User: My target is a recombinase family protein from Bacillus: MKKVGYARVSAKDQSLDTQLIQLEKYGCDEIVSEKITGVSKERKLFELVEELNADDKIIVTKIDRLGRSTLQSIELVEKMNKKGIGLVILDMQMDTTTITGKLFFSIMSAFAEWERLNLLEKQERGIQAARLKGKHLGKPRQWNKAGMEEAIKMYEDERIVSEIVDITKVSRSALYRELKKRGIVRNEK

My starting design is a 67-residue minibinder: SKEKVMRLNMEFKAQLERVKETGSEEDKQKARDLFDELRAEGLKFFREEGDGPDEEKMVNEYVARDQ

A model of the two together, with the target as the first chain:
Amino acid sequence: MKKVGYARVSAKDQSLDTQLIQLEKYGCDEIVSEKITGVSKERKLFELVEELNADDKIIVTKIDRLGRSTLQSIELVEKMNKKGIGLVILDMQMDTTTITGKLFFSIMSAFAEWERLNLLEKQERGIQAARLKGKHLGKPRQWNKAGMEEAIKMYEDERIVSEIVDITKVSRSALYRELKKRGIVRNEK
Amino acid sequence: SKEKVMRLNMEFKAQLERVKETGSEEDKQKARDLFDELRAEGLKFFREEGDGPDEEKMVNEYVARDQ
């Protein structure tokens, strides 16, 4: 039964020493470390999962050492569980070989599966909602000067304000604020 | 209790399989209700263990990604 600590850092992260101290305090038989830079992947971690046997354990300080996202991390732990490889997460006091840890992870795995199903549904419905949001609200932080000038021109040409907002993506409140600033008026019917 | 959390977990997993099978809005709503109940009961149970996992930290990170 082998206990392998896994440590991971970015190019500028000084947390490696802290991880190694915590893993040594736990009492790992060996510690595997890797440095993730740019677009590189957790190559040593995947190799470790493939090489270990049932009843072996991987120890990490935090769950985010297993992947970039919570879903990705849970997927890796699911693979480990199918092989009988235990996982210990020190900052959560979690051990998937205990009854309590198995229950907790079983719940988290079910939530991950639910999120996968929701992502498929949200993708279909979110496309429509995002289209409506982009059409009426414009993008945050985007200040389109050309759109504002066109909106003012359309307003002076007596176009319907709701049409102006829809075409230029300049909000009604932004348009009226700029019209007031410039002293532009017309009959609103 | 531990038994209630175990039961809810089993029911939720079974309901997820029904959602995959039917895709119906009724089954999806049942899954949403079970998710909420399981999360609430799970938080209570792991909090009551006193020295268990930091379950609030794990659930909050997962929920933040879901919401």

How does it sit on the target?

Advisor: Its three helices cover a largely helical, hydrophobic surface. From binder helix 1, F12 lies against target A110, F111 and W114, while N9 and K13 hydrogen-bond to target S106. From helix 2, F35 meets target F111 and W114, and F46 meets target T100, F104 and I107. Helix 3 reaches target T70, M92 and F104. At the edge, binder K20 and K28 form salt bridges with target E113 and E121, respectively. All structures and binding effects here are computed, not measured.

User: Binder R39 in helix 2 grazes target F111, and K57 in helix 3 has no steady contact. Is R39→M/K57→M something I'd regret ordering?

Advisor: Probably; predicted binding gets worse. The design has no reliable bound arrangement, so contacts cannot explain the loss or assign it to either substitution. The starting design remains the parent sequence, the one each new design is built from.

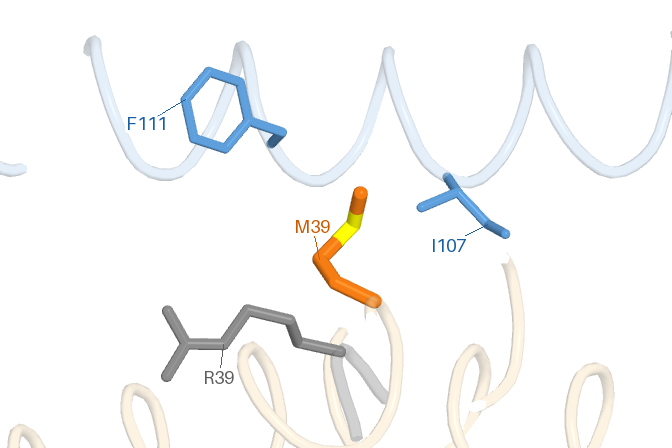
R39→M near target I107 and F111, with the old side chain gray, the new one orange and target residues blue. The close-ups each come from a single predicted structure, whose polar contacts are dashed; the text goes by what most predictions agree on, which may be fewer bonds.

User: Binder D66, in helix 3, makes no lasting contact with the target. D66→M: keep or toss?

Advisor: Keep; predicted binding improves. M66 rests against target E115, and binder L16 gains contact with target L117. Methionine probably helps by removing a negative charge near a glutamate and offering a flexible chain to lie along its carbons. D66→M joins the parent sequence.

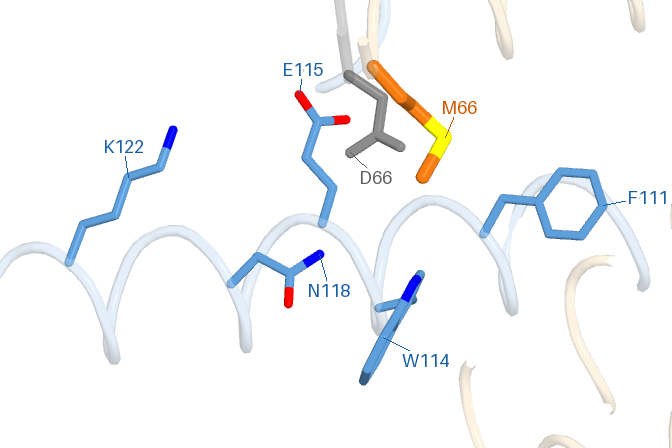
D66→M with target W114, E115, N118 and K122.

User: Binder F12, in helix 1, sits against target A110, F111 and W114. Should F12→Y go into the affinity-maturation round?

Advisor: No; it is predicted to undermine binding severely, and no convincing complex emerges. Tyrosine adds only a hydroxyl, which suggests that this nonpolar site lacks either room or a hydrogen-bond partner for it.

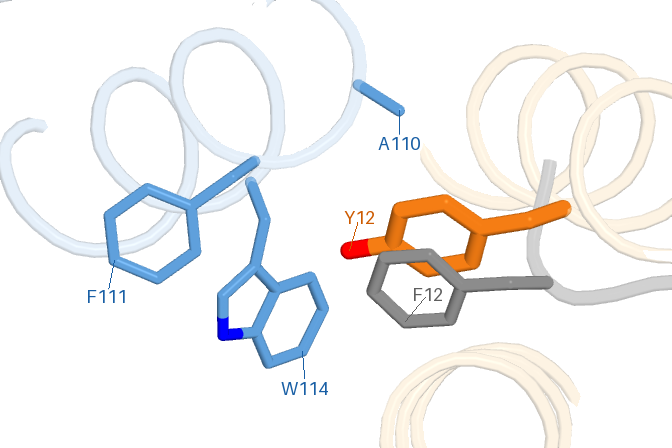
F12→Y beside target A110, F111 and W114.

User: Binder V5, in helix 1, touches target L103 and I107. Assess whether V5→A damages binding.

Advisor: It does; modelled binding suffers. A5 only brushes target L103. Binder F45 picks up target T100, but binder D54 loses target M92. Alanine is probably too short to fill the space valine occupies.

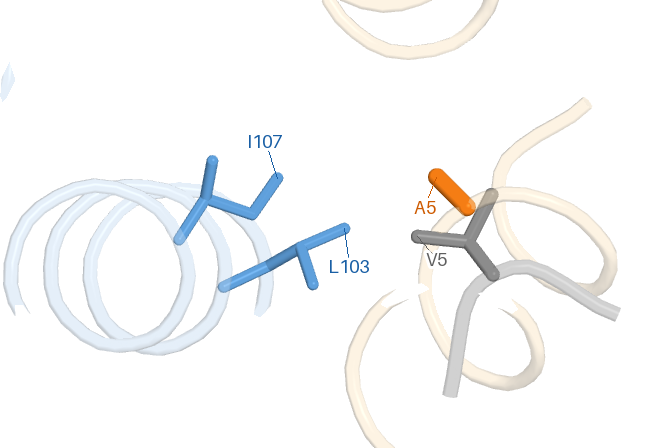
V5→A beside target L103 and I107.

User: Binder V19 in helix 1 lightly touches target L117, and V59 in helix 3 skims target F104, M108 and F111. Would I regret ordering V19→D/V59→A?

Advisor: Not really; predicted binding is about unchanged. Neither new residue holds a contact. Binder Y62 and M66 reach target I107, while binder A31, D54 and Y62 lose target W114, M92 and F111, respectively. Both valines seem to contribute little in this setting. The parent sequence stays as it is.

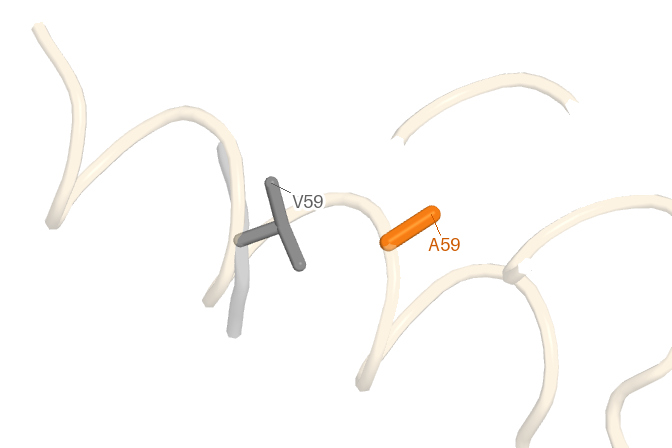
V59→A, with the old binder laid onto the new pose and no target residue close enough to draw.

User: Binder K2 in helix 1 grazes target I99 and L103. Y62 in helix 3 contacts target T70, M108 and F111, and hydrogen-bonds to target E115 and the A112 backbone. K2→M/Y62→I: keep or toss?

Advisor: Either. Computed binding is essentially unaffected, so the pair is not carried forward. M2 meets target I99, I62 meets target F104, and binder K13 settles against target S106. New packing may offset the lost hydrogen bonds, though the two substitutions cannot be judged separately.

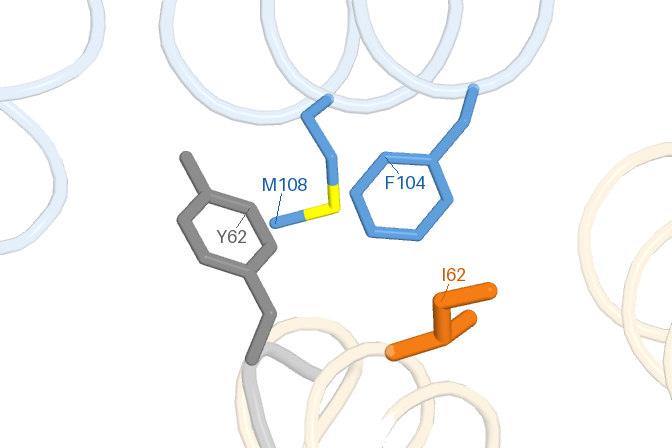
Y62→I near target F104 and M108, with the old binder laid onto the new pose.

User: Binder N9 in helix 1 hydrogen-bonds to target S106 and lies against I107, while binder R39 just reaches target F111. Should N9→Y/R39→Y go into affinity maturation?

Advisor: No; binding is expected to fall sharply, and the binder cannot be placed with confidence. A bulky ring at position 9 could break the hydrogen bond and crowd the target helix, but R39→Y may also be responsible.

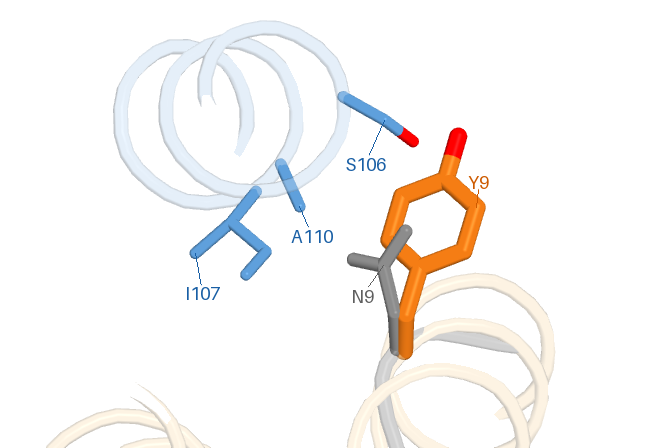
N9→Y near target S106, I107 and A110, with the variant laid onto the earlier design's pose.

User: Binder Y62 has those hydrogen bonds to target A112 and E115, besides its ring contacts. Assess whether Y62→F damages binding.

Advisor: It doesn't; predicted binding is stable. F62 lies against target I107 and F111 without hydrogen bonds, suggesting that the hydroxyl brings little net benefit. The parent sequence retains Y62.

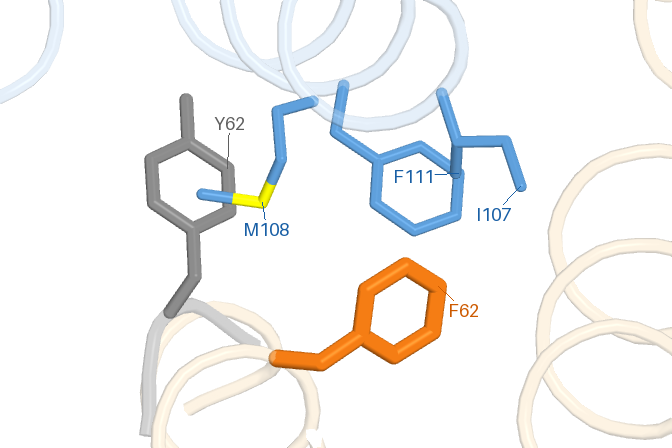
Y62→F near target I107, M108 and F111, with the old binder laid onto the new pose.

User: Binder F35, in helix 2, leans on target F111 and W114. Is F35→M an order I'd regret?

Advisor: Not really; modelled binding hardly moves. M35 touches the same residues, binder Y62 shifts from target F111 to I107, and binder M66 gains target M108. Hydrophobic bulk seems sufficient here, even without a ring. With no clear gain, F35 stays.

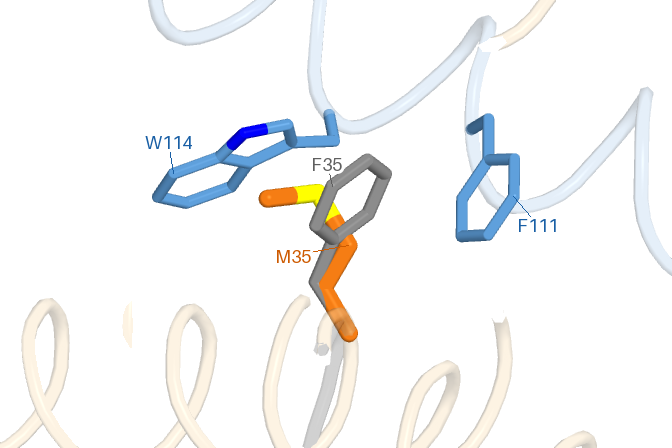
F35→M beside target F111 and W114.

User: Back to binder V5, which rests on target L103 and I107. V5→I: keep or toss?

Advisor: Toss; predicted binding worsens greatly, leaving no trustworthy complex to inspect. Since alanine also does worse, the position may have a narrow size tolerance, with isoleucine's extra carbon crowding either the interface or the binder's own helices.

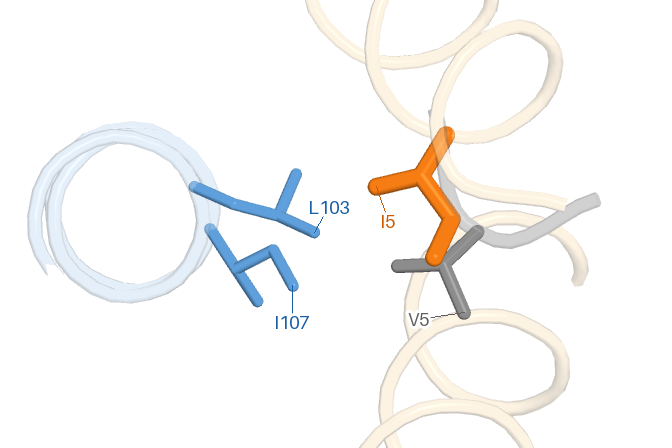
V5→I beside target L103 and I107.

User: Binder F46 in helix 2 covers target F104 and I107, and D54 in helix 3 touches target M92. Does F46→T/D54→T belong in the maturation round?

Advisor: No; it is predicted to weaken binding drastically, and the binder's placement becomes uncertain. Removing a large ring from a hydrophobic patch is a plausible cause, although D54→T could contribute.

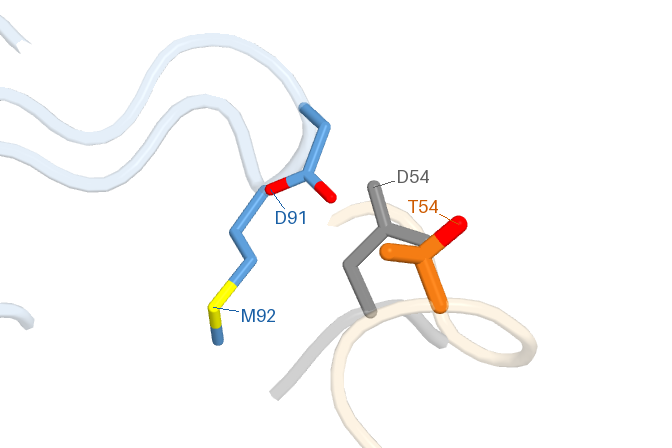
D54→T near target D91 and M92, with the variant laid onto the earlier design's pose.

User: Binder F12 still nestles among target A110, F111 and W114. Assess whether F12→D damages binding.

Advisor: It does; computed binding suffers badly, with no dependable bound structure. Aspartate removes the ring and would bury a charge among nonpolar groups. Together with the tyrosine result, this suggests a site intolerant of polar atoms.

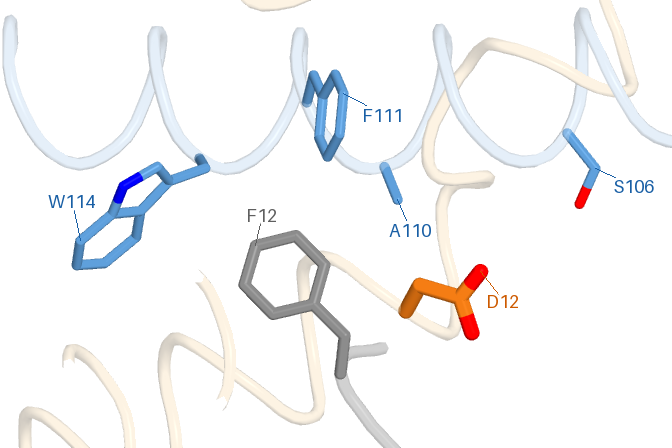
F12→D near target A110, F111 and W114, with the variant laid onto the earlier design's pose.

User: In binder helix 3, D51 brushes target Q93, and E55 lies against target M94 and F104. Would I regret ordering D51→Y/E55→W?

Advisor: No, it greatly improves predicted binding. Y51 hydrogen-bonds to the backbone of target Q93 and contacts M94 and T100. W55 spreads across target F104, I107, M108 and F111. Binder F46, E49 and V59 also gain target L103, T100 and F111, respectively. Aromatic rings probably suit this greasy surface much better than carboxylates, which are costly to strip of water. The credit belongs to the pair, and both enter the parent sequence.

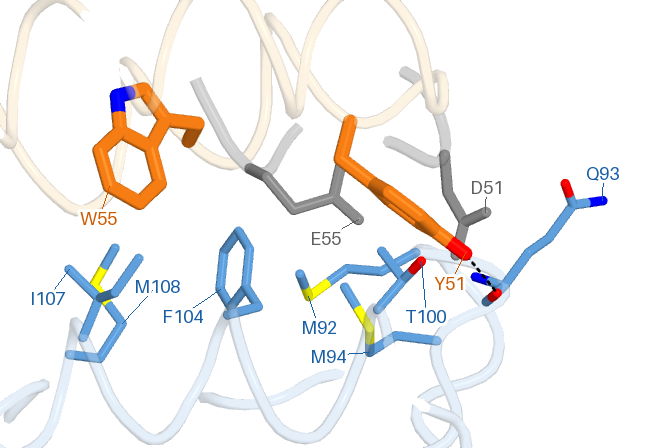
D51→Y/E55→W near target Q93, M94, T100, F104, I107 and M108, with the old binder laid onto the new pose.

User: Binder Y62 now touches target T70, M108, F111, A112 and E115, and hydrogen-bonds to the M108 backbone. Y62→I on its own: keep or toss?

Advisor: Keep; modelled binding improves. I62 contacts target I74, F111 and E115, while binder V59, E61 and R65 gain target M108, T70 and L71, respectively. The smaller side chain may let helix 3 seat more snugly. This substitution is neutral alongside K2→M in the earlier background, so its value seems to depend on context. It joins the parent sequence.

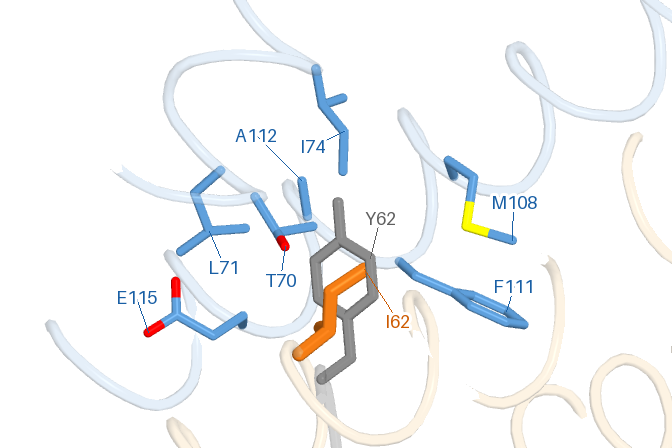
Y62→I among target T70, L71, I74, M108, F111 and E115.

User: Binder F12 meets target A110, F111 and W114, and binder W55 spans target F104, I107, M108 and F111. Should F12→Y/W55→V go into affinity maturation?

Advisor: No; predicted binding drops steeply. Y12 loses target W114, and V55 retains only target F104. Binder E49 loses target T100, and binder I62 trades target E115 for T70. F12→Y is harmful alone in an earlier parent sequence, so valine's share is unclear, though its reduced reach probably adds to the loss.

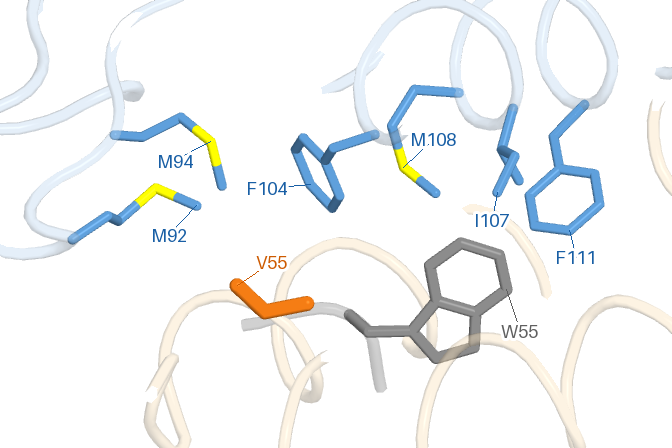
W55→V with target M94, F104, I107, M108 and F111.

User: Binder F46 now rests on target T100, L103, F104 and I107. Assess whether F46→Y damages binding.

Advisor: It doesn't; computed binding holds about steady. Y46 touches target T100 and F104 and hydrogen-bonds to their backbones, but gives up L103 and I107. Binder F45 moves from target L103 to T100, binder Y51 loses target T100, and binder M58 gains target F105. Gains and losses apparently cancel, and F46 stays.

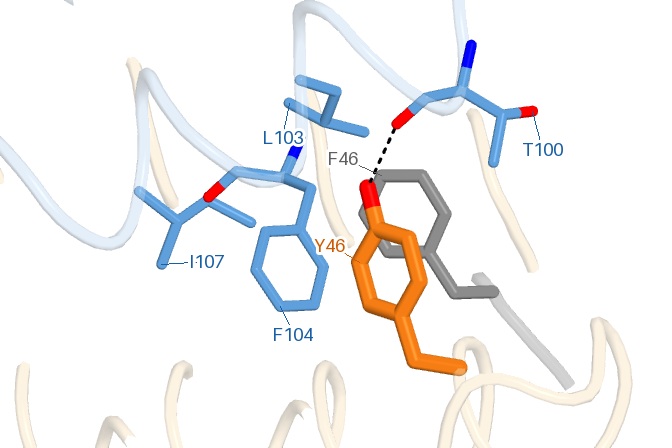
F46→Y beside target T100, L103, F104 and I107.

User: Binder E25, in helix 2, sits near the like charge of target E121. Is E25→A something I'd regret ordering?

Advisor: Not really; expected binding is much the same. A25 removes the charge and makes no steady contact. Any repulsion is probably weak at this edge, where water can screen it. The parent sequence retains E25.

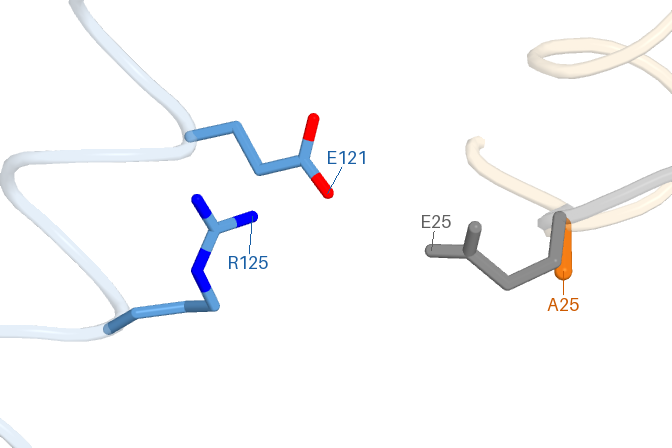
E25→A near target E121 and R125.

User: Binder W55 covers target F104, I107, M108 and F111. W55→F: keep or toss?

Advisor: Either. Predicted binding is about equal, so W55 stays. F55 keeps target F104, I107 and M108 but misses F111, and binder Y51 gains packing against target Q93. A smaller aromatic ring seems to cover enough of the patch.

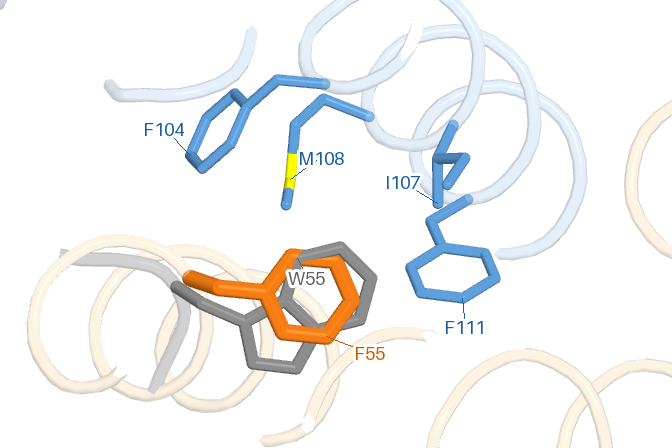
W55→F beside target F104, I107, M108 and F111.

User: Which design is best overall?

Advisor: The one carrying D51→Y/E55→W/Y62→I/D66→M, all in helix 3. It is predicted to bind far better than the start, with a confidently modelled interface.

Its sequence is: SKEKVMRLNMEFKAQLERVKETGSEEDKQKARDLFDELRAEGLKFFREEGYGPDWEKMVNEIVARMQ

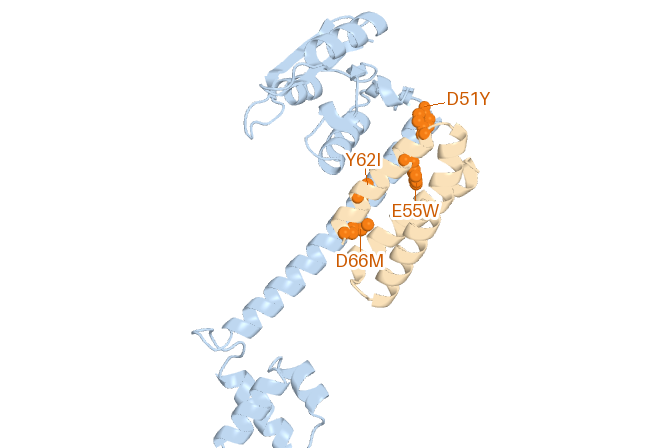
The whole final complex, with the target pale blue, the binder pale orange and side chains that differ from the start as orange spheres.

User: What does this target want from a binder?

Advisor: The predictions favor broad hydrophobic coverage of target L103, F104, I107, M108, F111 and W114. On binder helix 3, that means tyrosine at 51 paired with tryptophan or phenylalanine at 55, isoleucine at 62 in that background, and methionine rather than aspartate at 66.

Helix 1 appears to need a close fit, with valine at 5 and phenylalanine at 12. Helix 2 is more tolerant, accepting phenylalanine or methionine at 35 and phenylalanine or tyrosine at 46. Around this core, the best model keeps hydrogen bonds from binder N9 and K13 to target S106, and salt bridges from binder K20, K28 and R65 to target E113, E121 and E115, respectively.

The predictions argue against polar groups at binder position 12 and against shrinking or enlarging V5. They also disfavor R39→M/K57→M, N9→Y/R39→Y, F46→T/D54→T and F12→Y/W55→V, though those warnings apply to each pair as a whole.